User: The target is a tetratricopeptide repeat protein from Glaesserella parasuis, possibly a single domain of it: QDYHQAVKWYQKAAEQGRAEAQYNLGLMYDNGQGVNQDYHQAAKWYQKAAEQGHAKAQVNLGVMYDKGQGVNQDYHQAVKWYQKAAEQG

The starting design is a nanobody, numbered sequentially along its chain: QVQLQESGGGLVQAGGSLRLSCAASGYTSGIIYVGWYRQAPGKEREFVAAIDSRGGTNYADSVKGRFTISRDNAKNTVYLQMNSLKPEDTAVYYCAALGTGGGYHFYWGQGTQVTVSS

Predicted starting complex, target first:
Amino acid sequence: QDYHQAVKWYQKAAEQGRAEAQYNLGLMYDNGQGVNQDYHQAAKWYQKAAEQGHAKAQVNLGVMYDKGQGVNQDYHQAVKWYQKAAEQG
Amino acid sequence: QVQLQESGGGLVQAGGSLRLSCAASGYTSGIIYVGWYRQAPGKEREFVAAIDSRGGTNYADSVKGRFTISRDNAKNTVYLQMNSLKPEDTAVYYCAALGTGGGYHFYWGQGTQVTVSS
């Protein structure tokens, strides 16, 4: 797979507000795939998707708050994001 | 896979107490969130209380000060202590767990009935 090319396509779609692309771009920053790993960027893009109701992004954002990755650690925020994801399922 | 079993429901008079249990079995090391939800007949399911793996908690406003969620690490069990029960608390109570093994997935128990008589 060409992760660098995938990041370019997700970046374009994410900037257009596509929640699935925002989630995938967050994953690529989270994992350092096609870009250097950057938890701040990962949390930023997960946040945008999570605010649009993307359940997987809500879970991943909650995990970032639990661990203080790319955001200040905040267990209350973590629980709230997990709760939102659970309400969709 | 995770299986959840609720217990501790029953009939209790208003002002009384019950403790619900949510026992997890299977791949329990990946559980990072357990929440209690309830559903009264003819109503939508609503959030009650939740606890994460680090001990963070959240409560619905309607139960704050009366209900306490807690976890027993040794038994893979989450408890909901329900004090000062009101007839409005009558519902089927469900636990839900978030597991992260191989991605994320929510698991739901079958529910336990709580009936509060006046």
């Amino acid at each position: 797979q060409d992760y660098h090319q995938a990041v370019k396509w997700y970046q374009k779609a994410a900037e257009q507000g596509r929640a699935e692309a925002q989630y995938n771009l967050g994953l690529m920053y989270d994992n350092g795939q096609g870009v250097n790993q950057d938890y701040h960027q990962a949390a930023k893009w997960y946040q945008k998707a999570a605010e649009q109701g993307h359940a997987k992004a809500q879970v991943n954002l909650g995990v970032m708050y639990d661990k203080g990755q790319g955001v200040n650690q905040d267990y209350h925020q973590a629980v709230k994001w997990y709760q939102k994801a659970a309400e969709q399922g | 896979q995770v299986q959840l079993q609720e217990s501790g429901g029953g009939l209790v008079q208003a002002g009384g107490s019950l403790r619900l249990s949510c026992a997890a079995s299977g791949y329990t090391s990946g559980i990072i969130y357990v929440g209690w939800y309830r559903q009264a007949p003819g109503k939508e399911r609503e959030f009650v209380a939740a606890i994460d793996s680090r001990g963070g908690t959240n409560y619905a406003d309607s139960v704050k000060g009366r209900f306490t969620i807690s976890r027993d690490n040794a038994k893979n069990t989450v408890y909901l202590q329900m004090n000062s029960l009101k007839p409005e608390d009558t519902a089927v109570y469900y636990c839900a767990a978030l597991g992260t093994g191989g991605g994320y997935h929510f698991y739901w128990g079958q529910g336990t009935q709580v009936t509060v008589s006046s």

How does it sit?

Expert: It lies against the target's C-terminal helices. The binder's I32, Y33 and L98 gather around target Y82. Binder Y33 and F47 meet target Q83, which hydrogen-bonds to binder N58. In CDR2, R54 rests against target Y75, and D52 touches target V79 and Y82 near the similarly charged target D66. In CDR3, L98 and Y104 cover target V59, while F106 covers target A85 and A86. All structures and binding changes here are computed from modelled interfaces, not measured.

User: What does Y33V do in the first trial?

Expert: Predicted affinity decreases sharply. The CDR1 tyrosine lies against target Y82 and Q83, while the valine variant cannot be placed reliably. A short, branched side chain probably cannot span that surface.

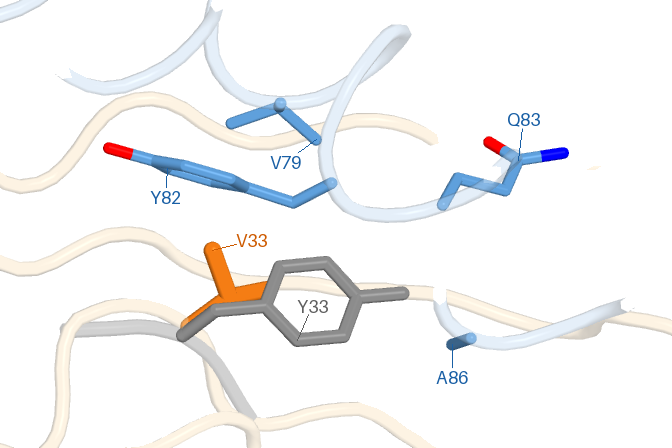
Y33V overlaid on the starting pose near target V79, Y82, Q83 and A86, with the old side chain gray, the new one orange and target residues blue. The close-ups each come from a single predicted structure, whose polar contacts are dashed; a bond that most other predictions lack is treated as absent in the text.

User: And Y104D, in CDR3?

Expert: Predicted binding is weaker. The ring covers target V59, and with aspartate the binding arrangement becomes uncertain. A carboxylate is likely a poor partner for a nonpolar valine.

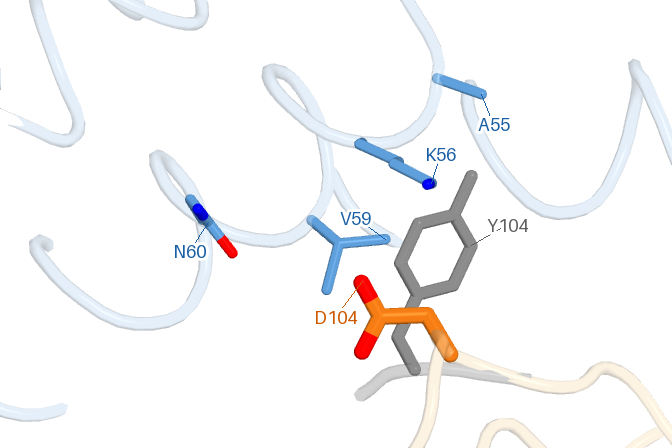
Y104D with target A55, K56, V59 and N60.

User: What about A50D, in CDR2?

Expert: It is computed to be highly unfavorable. Alanine only grazes target V79, and no dependable complex emerges with aspartate. There may be little room here, or too little water to accommodate a charge.

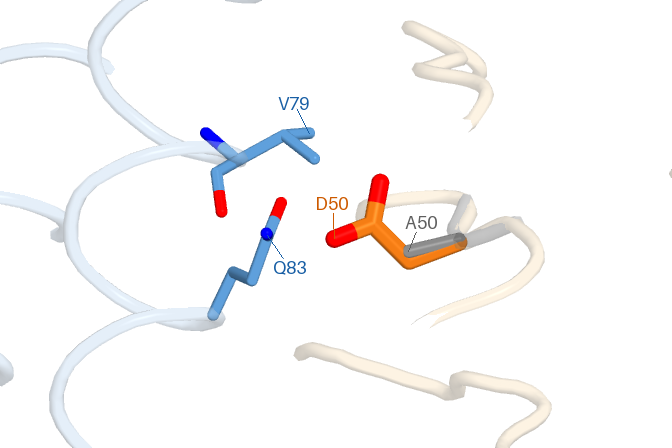
A50D overlaid on the starting pose near target V79 and Q83.

User: How does Y33M fare?

Expert: Predicted binding is much weaker, and the model cannot settle on a placement. Methionine is longer than valine but has no flat ring, which suggests that hydrophobicity alone cannot replace tyrosine against target Y82 and Q83.

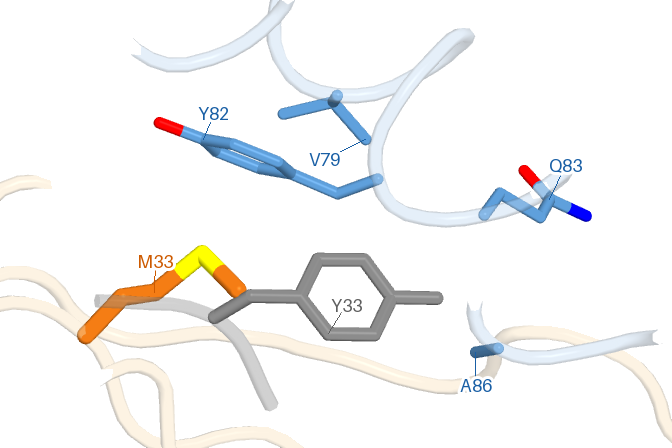
Y33M with target V79, Y82, Q83 and A86.

User: What happens with L98F, in CDR3?

Expert: Predicted affinity decreases. Leucine touches both target V59 and Y82, whereas the variant's position is unresolved. Phenylalanine is also nonpolar, so its size or shape is the likelier problem.

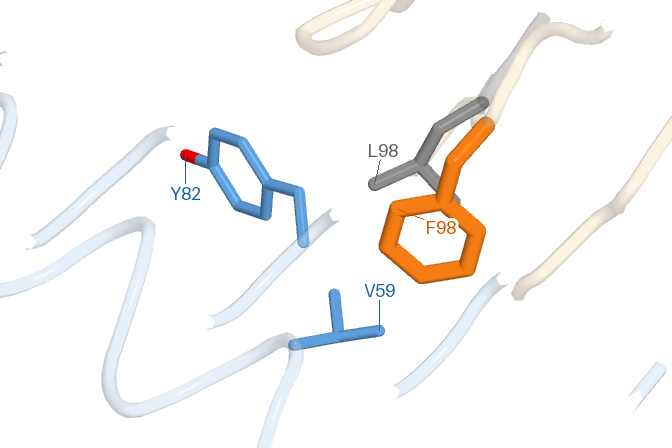
L98F overlaid on the starting pose near target V59 and Y82.

User: And Y33F, N58D and Y104F together?

Expert: The combination is computed to be very unfavorable, with no trustworthy pose. Both tyrosines lose their hydroxyls, one beside target Y82 and Q83, the other beside V59. Position 58 trades the amide that bonds to target Q83 for a charge. No single mutation can be blamed.

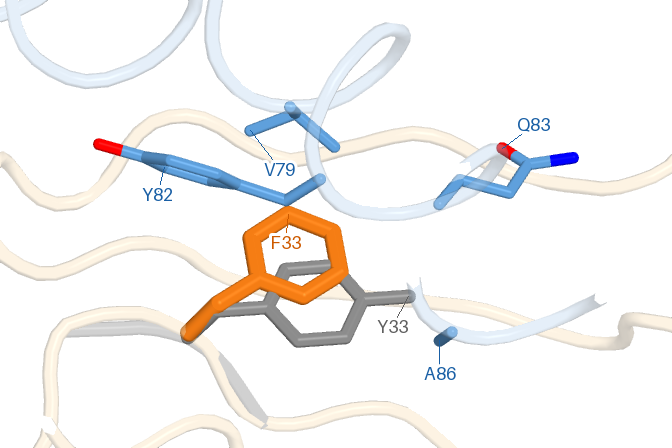
Y33F overlaid on the starting pose near target V79, Y82, Q83 and A86.

User: What about Y33W with G56A and T100S?

Expert: Predicted affinity increases, and this becomes the working design. Tryptophan keeps the contacts with target Y82 and Q83, extends to V79 and A86, and hydrogen-bonds to the V79 backbone, presumably through its ring NH. In CDR2, A56 rests against target Y75, which glycine only brushed. Position 100, in CDR3, makes no lasting contact before or after.

Elsewhere, the binder's framework Y37 gains a hydrogen bond to the target Q83 backbone and contacts with A86 and E87, while binder D52 leaves target Y82. The broader ring is a plausible contributor, but this trial cannot separate the mutations.

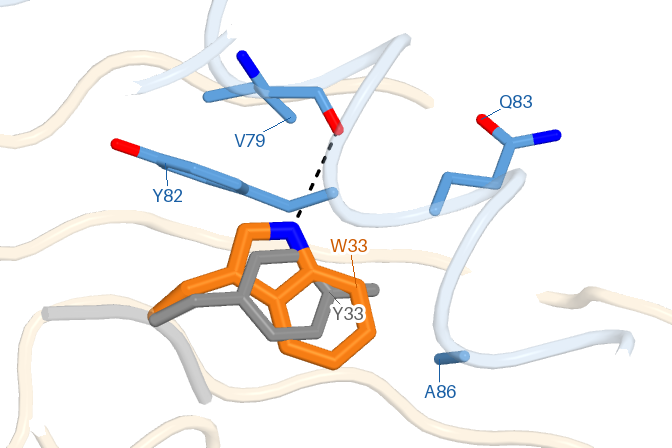
Y33W with target V79, Y82, Q83 and A86.

User: What do R54D, N58R and F106D do to that design?

Expert: Predicted binding is far weaker, and the new contacts cannot be read reliably. In the working design, R54 hydrogen-bonds to target Y75, N58 meets target K80 and Q83, and F106 covers target V59, A85 and A86. Arginine near a lysine, or aspartate on a nonpolar patch, could each be costly, though neither is isolated.

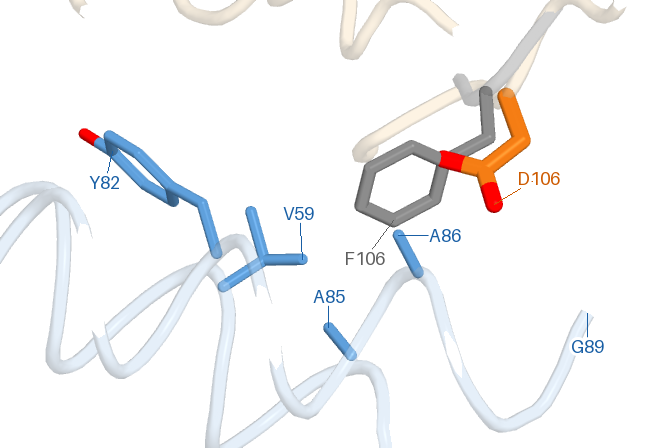
F106D overlaid on the working design's pose near target V59, Y82, A85, A86 and G89.

User: And A50V, D52N and L98I?

Expert: Predicted affinity decreases steeply, leaving no credible pose. D52N removes a negative charge near target D66, which might be expected to help. However, valine adds bulk beside target V79, and isoleucine shifts the branch point beside target V59 and Y82. Their separate effects are unknown.

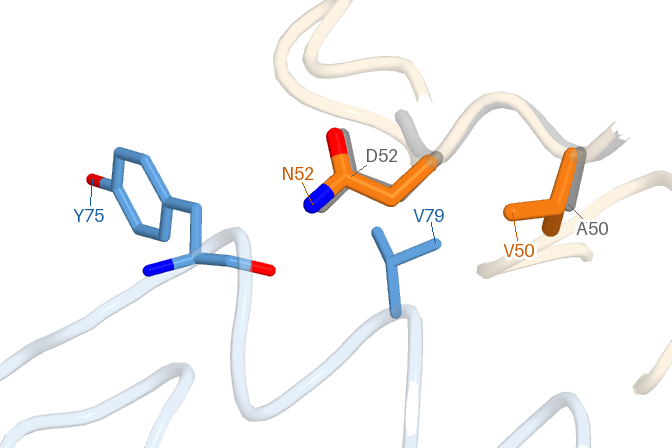
D52N and A50V overlaid on the working design's pose near target Y75 and V79.

User: How does Y104D fare in the current working design?

Expert: Here it is computed to be strongly unfavorable, again without a reliable placement. The tyrosine now covers target V63 as well as V59, so there may be more nonpolar contact to lose.

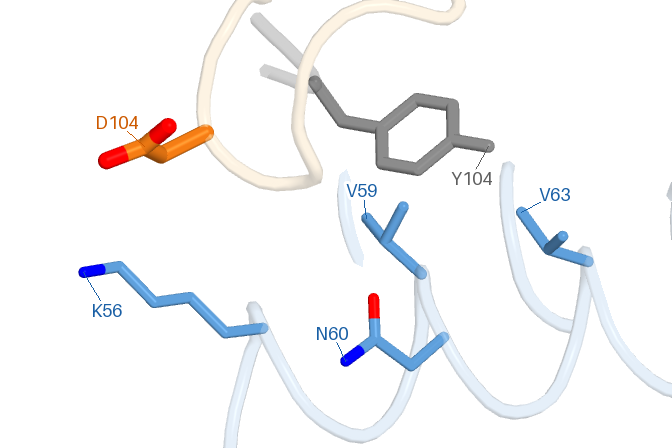
Y104D overlaid on the working design's pose near target K56, V59, N60 and V63.

User: And Y104R?

Expert: Predicted binding is weaker, though the drop is smaller than with aspartate. Arginine keeps both target valines in contact and adds a hydrogen bond to target N60, so the contacts alone do not explain the loss. An uncharged ring may simply suit this patch better.

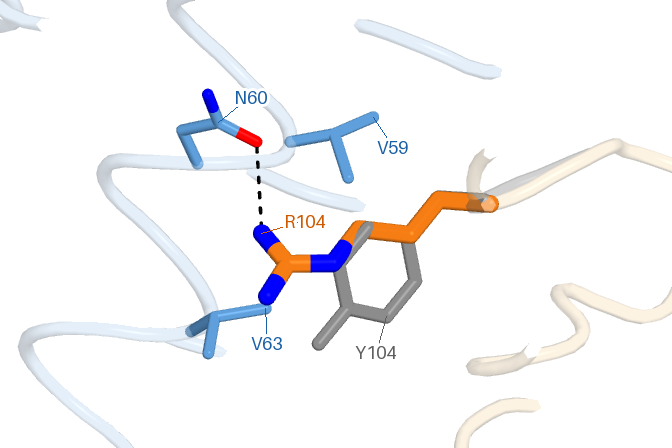
Y104R with target V59, N60 and V63.

User: What does L98Y do?

Expert: Predicted affinity decreases greatly, and the complex is poorly defined. As with phenylalanine, the inference is that a ring does not fit where leucine meets target V59 and Y82.

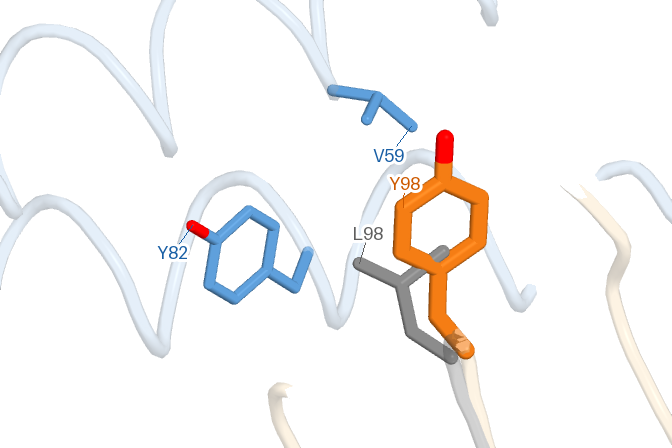
L98Y overlaid on the working design's pose near target V59 and Y82.

User: What about R54G?

Expert: Predicted binding is stronger, so R54G joins the working design. Arginine lies against target Y75 and hydrogen-bonds to it, while glycine only skims it. Those lost contacts do not account for the gain. Glycine may let CDR2 adopt a more comfortable backbone shape.

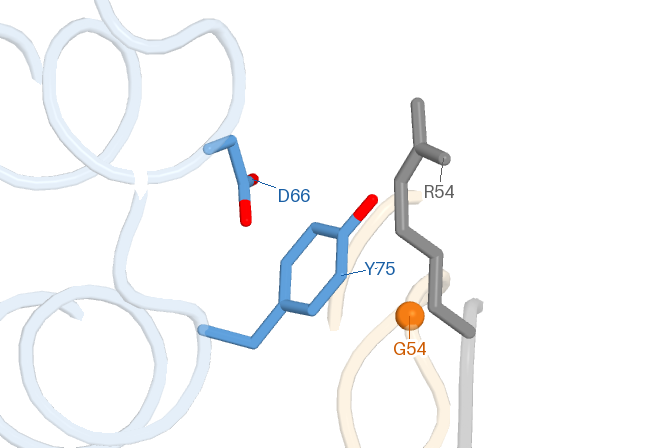
R54G with target D66 and Y75.

User: And I51L, N58W and F106L together?

Expert: They are computed to be very unfavorable, and the binder's placement is uncertain. I51, in CDR2, hardly reaches target V79. Tryptophan replaces the small amide beside target K80 and Q83, and leucine removes the ring over target V59, A85 and A86. Any of these could contribute.

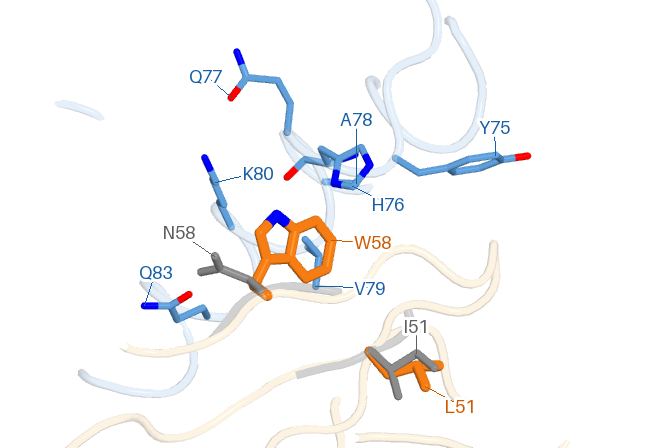
N58W and I51L overlaid on the working design's pose near target Y75, H76, Q77, A78, V79, K80 and Q83.

User: How about S53G, in CDR2?

Expert: Predicted affinity is essentially unchanged, and the working design keeps serine. Neither residue makes a persistent target contact at this stage.

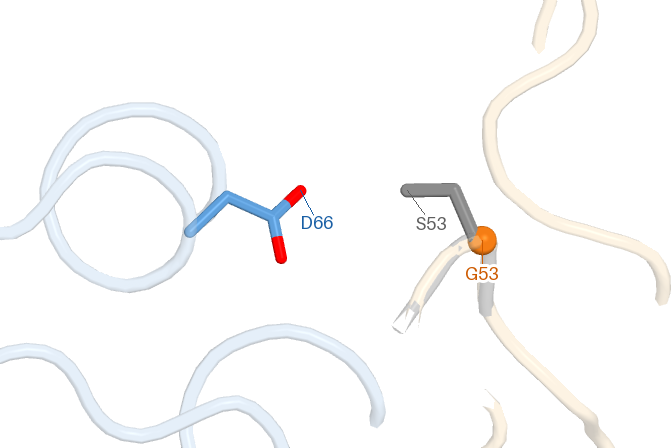
S53G with target D66.

User: And D52G?

Expert: Predicted affinity increases greatly, and the mutation is kept. Aspartate touches target V79 but sits near the negative target D66. Glycine carries no charge and only grazes V79, while binder S53 now settles against target Y75. Relief of repulsion is a likely reason, perhaps along with extra room for the loop. The earlier D52N came with other mutations, so it cannot distinguish these explanations.

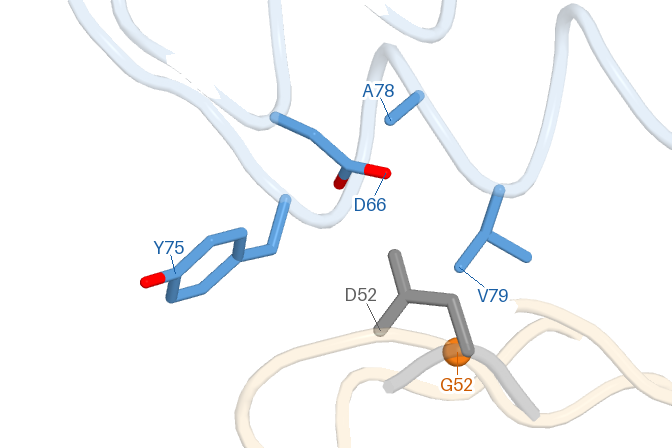
D52G with target D66, Y75, A78 and V79.

User: Which design is best overall?

Expert: The one carrying Y33W, D52G, R54G, G56A and T100S: QVQLQESGGGLVQAGGSLRLSCAASGYTSGIIWVGWYRQAPGKEREFVAAIGSGGATNYADSVKGRFTISRDNAKNTVYLQMNSLKPEDTAVYYCAALGSGGGYHFYWGQGTQVTVSS

Its predicted binding is far stronger than the starting design's, and its interface is modelled with confidence. Binder S53 now hydrogen-bonds to target D66, A56 reaches target H76 as well as Y75, and framework W108 touches target A86.

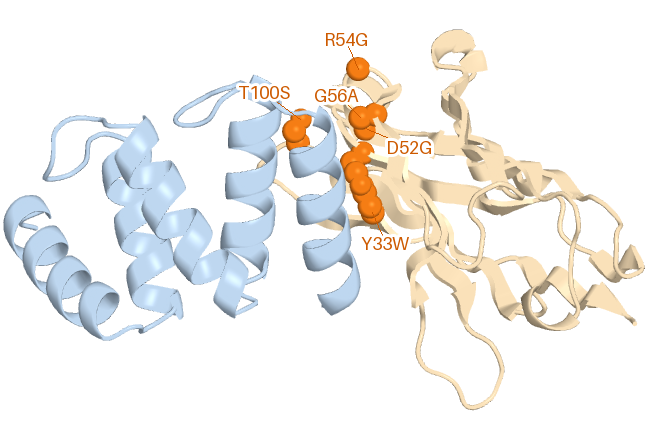
The whole final complex, with the target pale blue, the binder pale orange and side chains that differ from the start as orange spheres.

User: What does this target want from a binder?

Expert: The predictions favor nonpolar cover for its helices, supported by hydrogen bonds. That means a large aromatic at binder position 33 against target V79, Y82, Q83 and A86, leucine at 98 against V59 and Y82, and tyrosine at 104 over V59 and V63. Binder F106 covers the target's A85 and A86, and binder N58 and Y37 bond to target Q83, though none of these is tested alone.

Near target D66, Y75 and V79, the predictions favor small, uncharged CDR2 residues, especially glycine at 52 and 54. They disfavor aspartate at binder positions 50 and 52, valine or methionine at 33, rings at 98, and either charge at 104, even one that adds a hydrogen bond.